Fitting a helical minibinder to an IrrE N-terminal-like domain-containing protein

How do you cover a greasy patch on a protein while satisfying the charges around it? That was the problem posed by our target, an IrrE N-terminal-like domain-containing protein, whose helices presented leucine, isoleucine, valine and methionine alongside arginine, lysine and aspartate.

The target sequence was: MKVNILGTEYTVEEHKISEDEIMKKRQLAGYHSEESHKIVYADMSETDYIDLESDAERDTYRKQTIRHEIVHAFLSESGLSASSSEIDAWAKNEEMVDWIAIQLPKIIEACKTVGAL

The starting binder, 64 residues long, was: SILEELERQFRTLLERTRGLLPEPEEIDIVKIAFRAIAFKRIKDPEERRRIDEMQDRAVREILQ

Structure prediction before any mutation:
């Protein structure tokens, strides 16, 4: 699957945890790579790694994982993740609210594009 | 306090975005985005738990 994140094309890929060293070593169900423009989410059917009770729960967790990584990709592509350590003023001001409110329709559209909504 | 300021900001965010959030999964996006930014500042696990609890409370009170 492919999705546009603020003008950069990302691939969205399903990987088996047993075959992905990043997910296995870091015990992650998903990650994003800014350098390779990649969002990776786990194959939720690998019961040795993910213990969920139903296909409905696996589908819910998969979508939640993809949405989580898309949000982080937006933070990365906007430059906000690289912003310096003094985010206190940002948390005190309306700037965080404005950023989220402006990006929200774009984030929603990205999630819909890959079936995570 | 910092936690009080974050609560005010999250509640403002919910009010500004409520017209865009007809579905629970769309509310999740707002929670994830706010959490990701707030957790750059807040590192203490107890304070982080209180932020998560605050988000759930605010969603119930404003959107339900």
């Amino acid at each position: 699957m492919k999705v546009n994140i603020l003008g950069t094309e990302y691939t969205v890929e399903e990987h088996k945890i047993s075959e992905d060293e990043i997910m296995k070593k870091r015990q992650l169900a998903g990650y994003h790579s800014e350098e390779s423009h990649k969002i990776v989410y786990a194959d939720m059917s690998e019961t040795d790694y993910i213990d969920l009770e139903s296909d409905a729960e696996r589908d819910t967790y998969r979508k939640q994982t993809i949405r989580h990584e898309i949000v982080h990709a937006f933070l990365s592509e906007s430059g906000l993740s690289a912003s310096s350590s003094e985010i206190d003023a940002w948390a005190k001001n309306e700037e965080m609210v404005d950023w989220i409110a402006i990006q929200l329709p774009k984030i929603i559209e990205a999630c819909k594009t890959v079936g995570a909504l | 306090s910092i936690l009080e300021e974050l609560e005010r900001q999250f509640r403002t965010l919910l009010e500004r975005t409520r017209g865009l959030l007809p579905e629970p999964e769309e509310i999740d996006i707002v929670k994830i985005a706010f959490r990701a930014i707030a957790f750059k500042r807040i590192k203490d696990p107890e304070e982080r738990r209180r932020i998560d609890e605050m988000q759930d409370r605010a969603v119930r009170e404003i959107l339900q």

All the structures and effects on binding I describe came from a predictive model, and none was measured at the bench.

The binder laid two helices across the site. Each candidate was made from the current lead, the best design up to that point, and compared with it. Among the residues I name, those numbered up to 41 are the binder's, and those from 67 upward are the target's.

The first candidate changed Glu5 to Gln and was predicted to bind better. The glutamate had only grazed the target's Lys92, and the neutral amide brushed Ala91, Lys92 and Asn93. Binder Arg41 meanwhile lost its salt bridge to Asp88, so the contacts offered no clear explanation. This became the current lead.

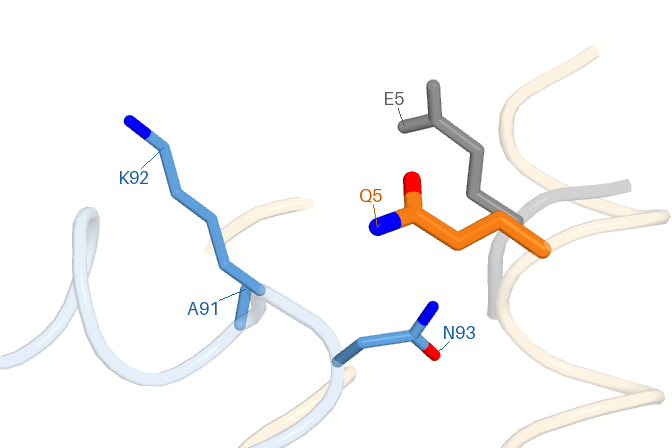
Glu5 to Gln is shown with the old side chain gray, the new one orange, and target Ala91, Lys92 and Asn93 blue. Each close-up shows one of several predicted models, with close polar atoms joined by dashes; the text follows the consensus of the predictions, so the two can differ.

Changing Ile29 to Val and Ile32 to Thr was expected to enhance affinity. Position 29, on the second helix, kept the target's Leu104 and Ile107 and traded Arg67, Ile108 and Cys111 for Leu117. Position 32 withdrew from Arg67 and His68 but held Val71. Smaller side chains may have let the helix settle more comfortably. Both were carried forward.

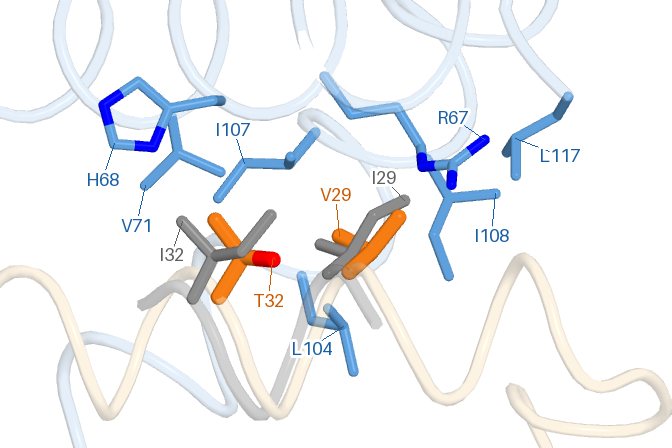
Ile29 to Val and Ile32 to Thr appear with target Arg67, Val71, Leu104 and Ile107.

With Leu6 to Val and Leu13 to His, the design was far less likely to bind, by the model. No reliable bound arrangement emerged. Leu6 had hardly reached the target, whereas Leu13 had nestled among its Val97, Ile100 and Ala101. I suspected the cost of burying a polar histidine there, although the substitutions were not separated.

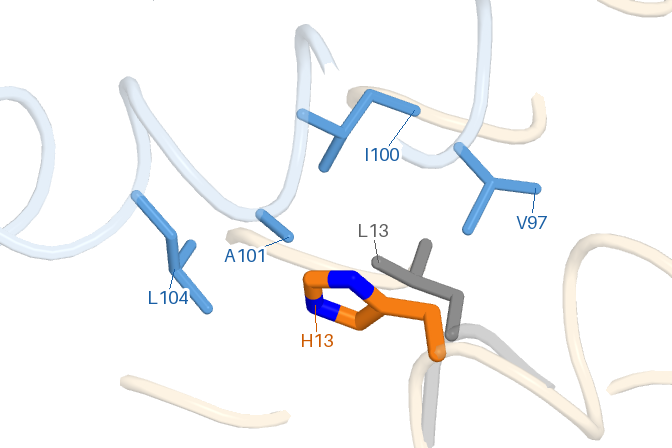
Leu13 to His is overlaid on the earlier design's pose beside target Val97, Ile100 and Ala101.

Thr32 to Ile together with Arg41 to Lys was predicted to diminish binding. Isoleucine reached beyond Val71 to the target's Arg67 and His68 again, while position 41 moved from Lys92 to Ile87. Binder Gln5 lost a hydrogen bond that it made in the current lead to the Lys92 backbone. Wider contact at position 32 did not rescue the pair.

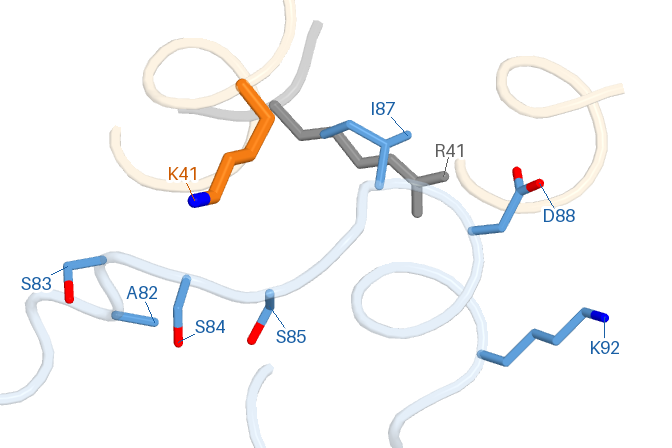
Arg41 to Lys is drawn near target Ile87, Asp88 and Lys92.

The next candidate, Gln5 to Arg with Glu26 to Asp, was predicted to bind much worse. Arg5 lay against the target's Lys92, another positive residue, without glutamine's backbone hydrogen bond. Asp26 kept Ile108 and gained a salt bridge to Lys112, but the first helix lost contacts with Val97, Ala101 and Pro105. Perhaps the binder had shifted at that helix's expense.

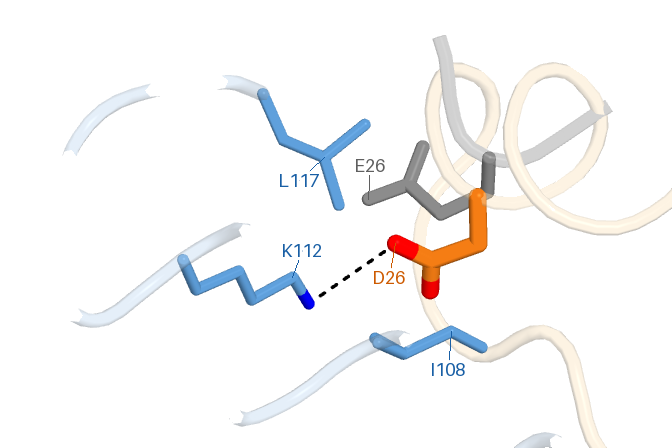
Glu26 to Asp appears with target Ile108, Lys112 and Leu117.

Gln9 to Asn and Ile37 to Val were together predicted to boost binding. Asn9 let go of the target's Met96 but preserved the contact with Val97 and the hydrogen bond to the Asn93 backbone. Val37 kept Trp90 and Met96, exchanging Leu75, Trp99 and Ile100 for Ala91, and binder Ile2 replaced Arg41 against Lys92. Each substitution removed one carbon while keeping its chemistry, plausibly easing the fit. Both joined the current lead.

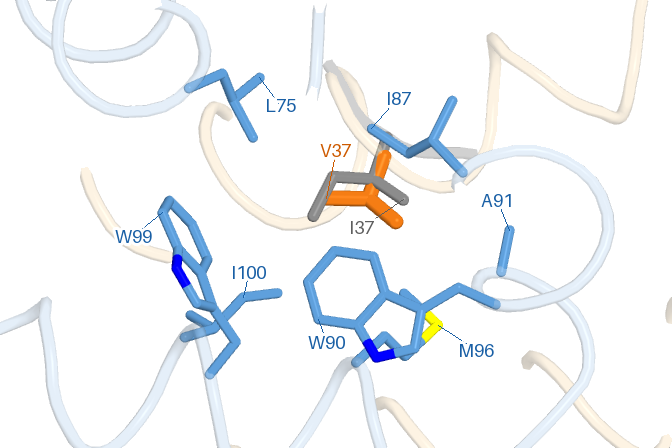
Ile37 to Val is shown among target Leu75, Trp90, Ala91 and Met96.

Asn9 to Thr with Glu25 to His was expected to reduce affinity sharply. Threonine met the target's Met96 instead of Val97 and lacked the hydrogen bond to Asn93. Glu25 had rested on Leu117 and formed a salt bridge with Arg67, whereas histidine merely skimmed Leu117. Each helix thus lost a polar link, and either loss could have mattered.

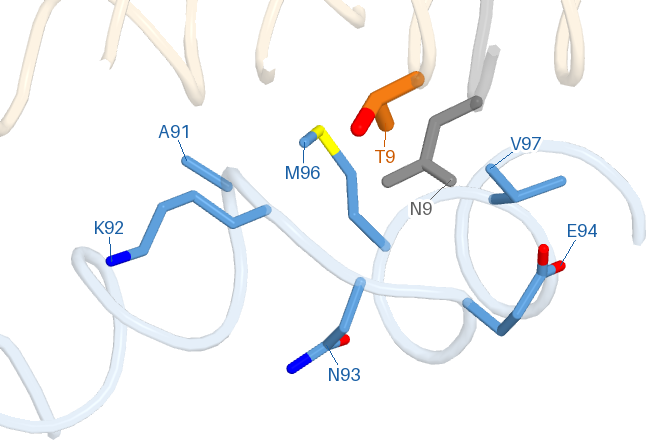
Asn9 to Thr is drawn beside target Asn93, Met96 and Val97.

A candidate combining Glu25 to Lys and Arg41 to Phe was less likely to bind, by the model. Lys25 retained the target's Leu117 but lost Arg67, whose charge it now shared. Phe41 removed a positive charge near Lys92 and lay against Ile87, Asp88 and Ala91. The charge reversal seemed the likelier liability.

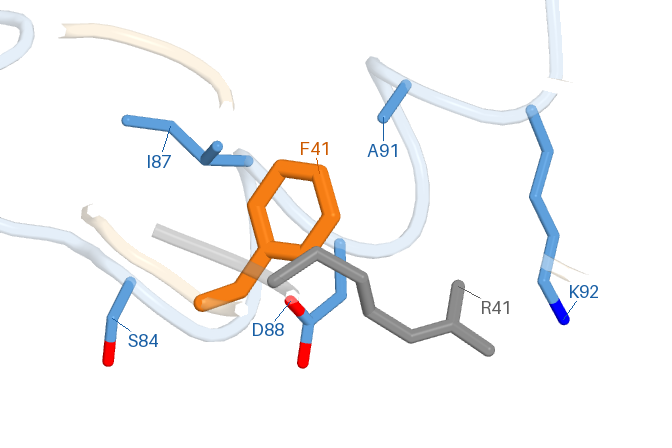
Arg41 to Phe appears with target Ile87, Asp88, Ala91 and Lys92.

Ala36 to Leu left predicted binding about the same. Alanine had scarcely reached the target's Val71, His72 and Leu75. Leucine engaged these and His68, and binder Arg41 regained its salt bridge to Asp88. The added contact brought no evident benefit, so alanine stayed.

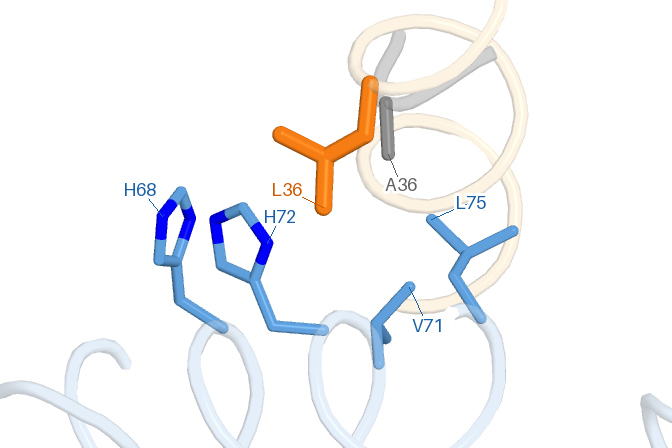
Ala36 to Leu is shown with target His68, Val71, His72 and Leu75.

With Thr17 to Asn, the design was predicted to bind worse. Both side chains touched the target's Ala101 and Leu104, but neighbouring Arg16 lost its contact with Val97. Threonine's methyl group probably suited this nonpolar spot better than an amide, which is costly to strip of water.

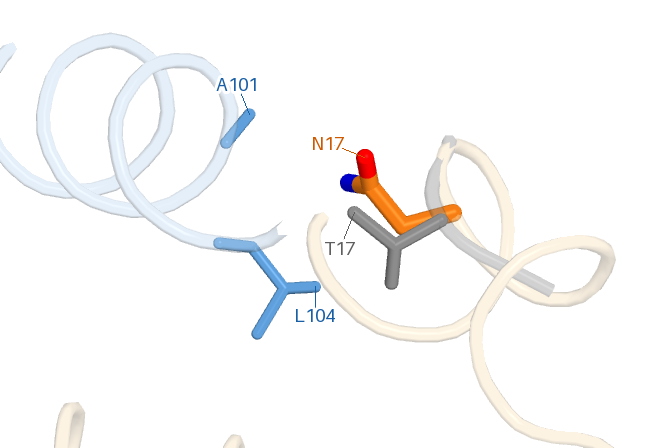
Thr17 to Asn is drawn against target Ala101 and Leu104.

Pairing Glu26 to Asp with Arg41 to Lys was predicted to diminish binding greatly. Asp26 again kept the target's Ile108 and bridged to Lys112, while position 41 left the vicinity of Lys92 for Asp88. However, binder Leu20 lost Pro105, and Glu25 lost Arg67 and Leu117. The shorter acid may have reached its new partner by pulling its neighbours out of place.

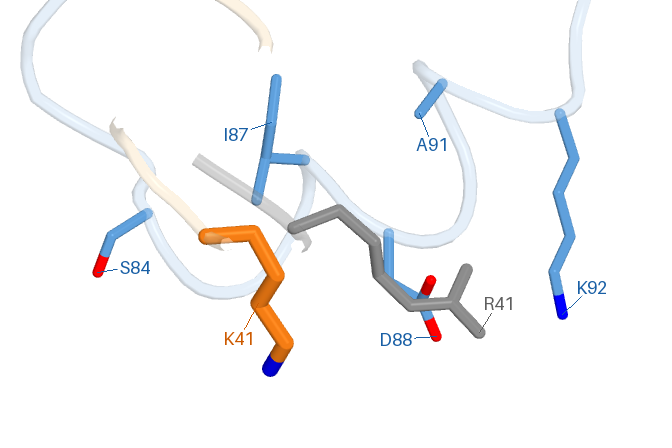
Arg41 to Lys appears near target Ile87, Asp88 and Lys92.

Leu6 to Val with Leu20 to Ile made the design much less likely to bind, by the model. Position 6 lost its faint touch on the target's Ala91 and Met96, while Ile20 still met Leu104 and Pro105. Binder Ile2 left Lys92, and Asn9 lost its hydrogen bond. Both new residues branch next to the backbone, which helices tend to disfavor, so the first helix may have been unsettled.

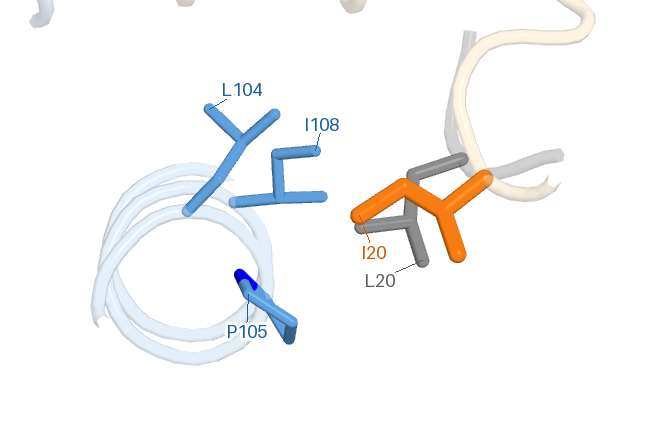
Leu20 to Ile is shown beside target Leu104, Pro105 and Ile108.

Next came Gln5 to Tyr and Val29 to Ile, a combination expected to reduce affinity. Tyrosine leaned on the target's Lys92, which glutamine only grazed in the current lead. Position 29 spread from Ile107 to take in Arg67, Leu104, Ile108, Cys111 and Leu117 as well. The extra bulk may have crowded the interface, though the contacts alone did not show this.

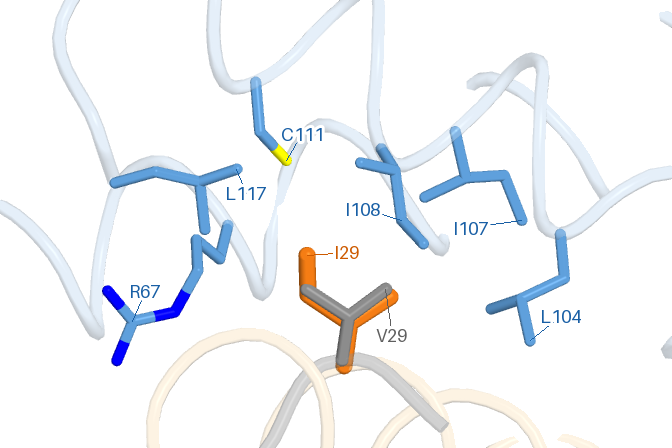
Val29 to Ile is drawn among target Arg67, Leu104, Ile107 and Ile108.

Glu23 to Thr made little difference to predicted binding. Neither residue in this binder loop held a lasting contact with the target. Nearby Glu25 lost its salt bridge to Arg67, suggesting that the bridge itself was dispensable. The substitution was not kept.

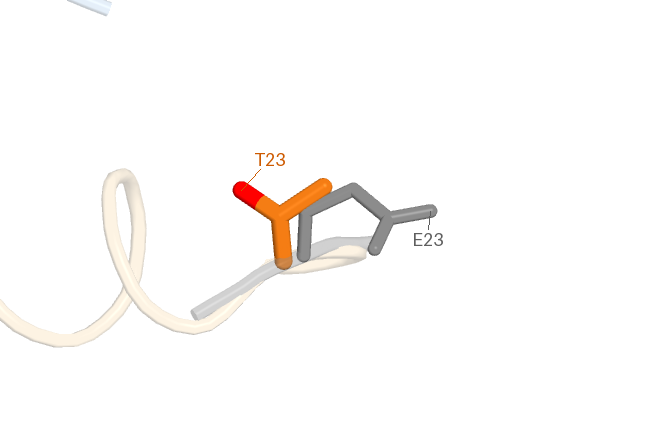
Glu23 to Thr is shown with no target residue near enough to draw.

The candidate bearing Asn9 to Phe and Lys40 to Glu was predicted to bind far worse. The ring touched the target's Met96 and Val97 but could not supply the amide's hydrogen bond to Asn93. Position 40 left Ile87 and only brushed His72 and Ala82. Distant Leu20 lost Leu104 and Pro105, hinting at a disturbance along the binder's whole first helix.

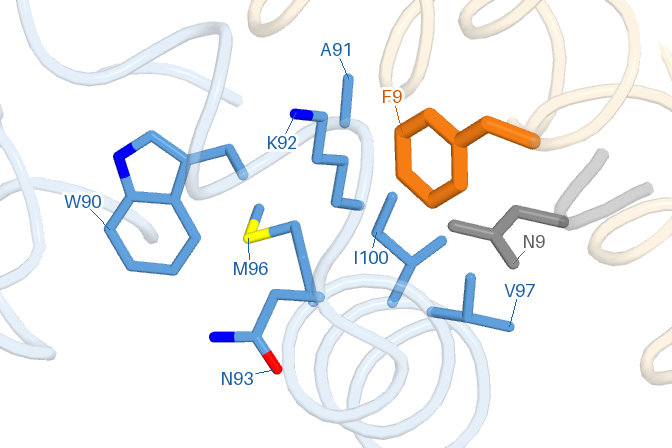
Asn9 to Phe appears with target Asn93, Met96 and Val97.

With Lys40 to Leu, expected affinity was essentially unchanged. The side chain moved from the target's Ile87 to Leu80 and Ser81. Binder Val37 gained Trp99 and Ile100, and Arg41 bridged to Asp88, while Asn9 lost its hydrogen bond. These shifts may have cancelled out, and the current lead stood.

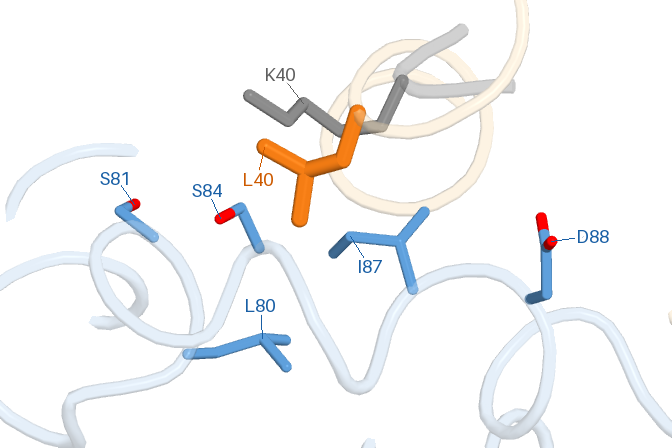
Lys40 to Leu is drawn near target Leu80, Ser81 and Ile87.

Arg41 to Phe on its own left the design about as likely to bind, by the model. The ring contacted the target's Asp88 and Ala91 and removed the like charge near Lys92, but it was not adopted. This pointed to Glu25 to Lys as the harmful member of the earlier pair, perhaps through repulsion from Arg67.

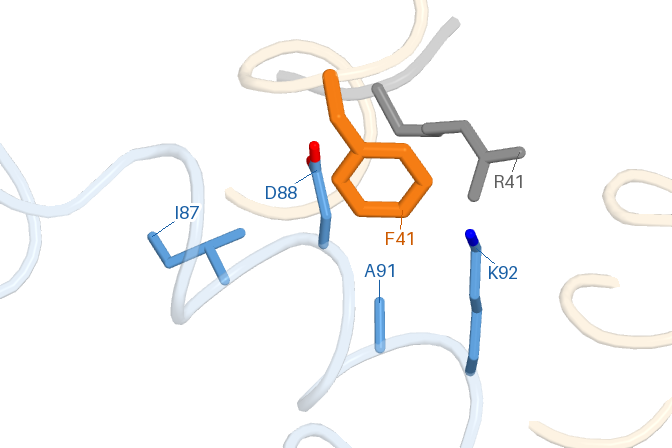
Arg41 to Phe is shown beside target Asp88, Ala91 and Lys92.

Leu6 to Phe with Val37 to Glu was predicted to diminish binding. Phe6 stayed peripheral, just reaching the target's Asn93. Glu37 kept Met96 but left Trp90 and Ala91 for Leu80 and a hydrogen bond to Ser84. That bond may not have repaid the cost of a charge in greasy surroundings, and binder Ile2, Asn9 and Arg16 also lost interactions.

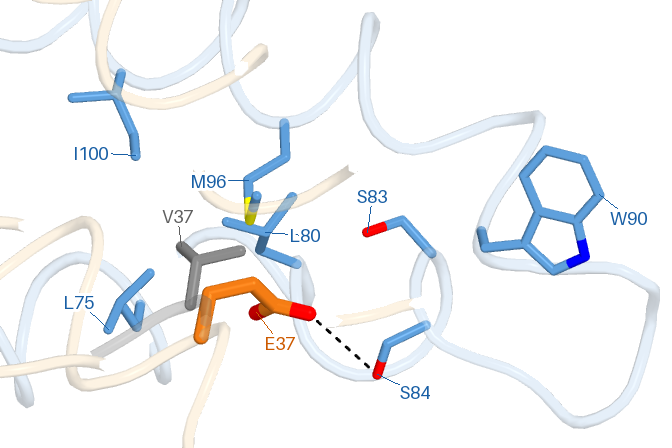
Val37 to Glu appears among target Leu80, Ser84, Trp90 and Met96.

Glu26 to Asp with Val37 to Asn was expected to reduce affinity severely. The model could not place this binder with confidence, so there were no new contacts to interpret. Glu26 had lain against the target's Ile108, and Val37 against Trp90, Ala91 and Met96. Shortening one and making the other polar may have loosened both ends of the second helix's footprint.

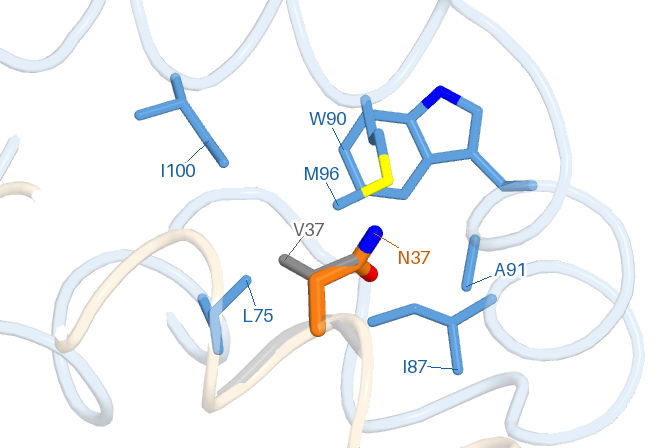
Val37 to Asn is overlaid on the earlier design's pose near target Trp90, Ala91 and Met96.

The best design overall was therefore the sixth candidate, carrying Glu5 to Gln, Gln9 to Asn, Ile29 to Val, Ile32 to Thr and Ile37 to Val. It was predicted to bind far better than the start, with a confidently modelled interface.

Its sequence was: SILEQLERNFRTLLERTRGLLPEPEEIDVVKTAFRAVAFKRIKDPEERRRIDEMQDRAVREILQ

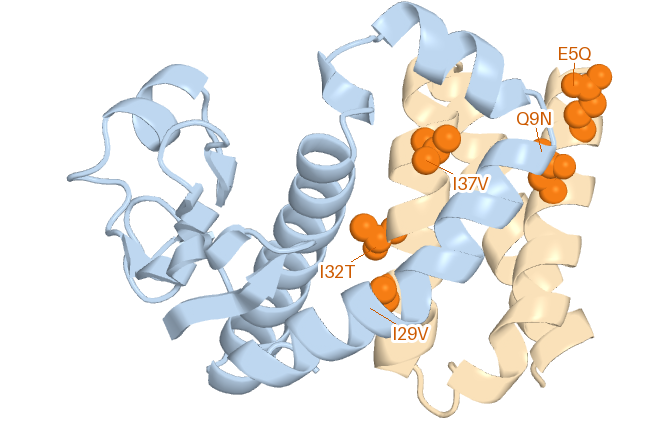
The whole final complex shows the target pale blue, the binder pale orange, and side chains that differ from the start as orange spheres.

So what did this target want? On the binder's first helix, the predictions favored Leu13, Thr17 and Leu20 along the nonpolar strip from the target's Val97 to Pro105. They also favored neutral glutamine at position 5 and a short amide at position 9, near the Asn93 backbone. On the second helix they favored compact Val29, Thr32 and Val37, facing Ile107, Val71 and Trp90 respectively, although each arrived as part of a pair. Binder Val30 and Phe34 added nonpolar contact, and Arg16 and Asp28 formed salt bridges with Asp98 and Arg67, but none of these was varied. Positions 23, 36, 40 and 41 each tolerated a substitution.

The predictions argued against asparagine at position 17 and lysine at 25. Less certainly, because the evidence came from pairs, they disfavored polar residues at 13 and 37, aspartate at 26, and replacing Leu6 or Asn9. Above all, they favored modest side chains matched to the local chemistry over larger ones that simply touched more of the target.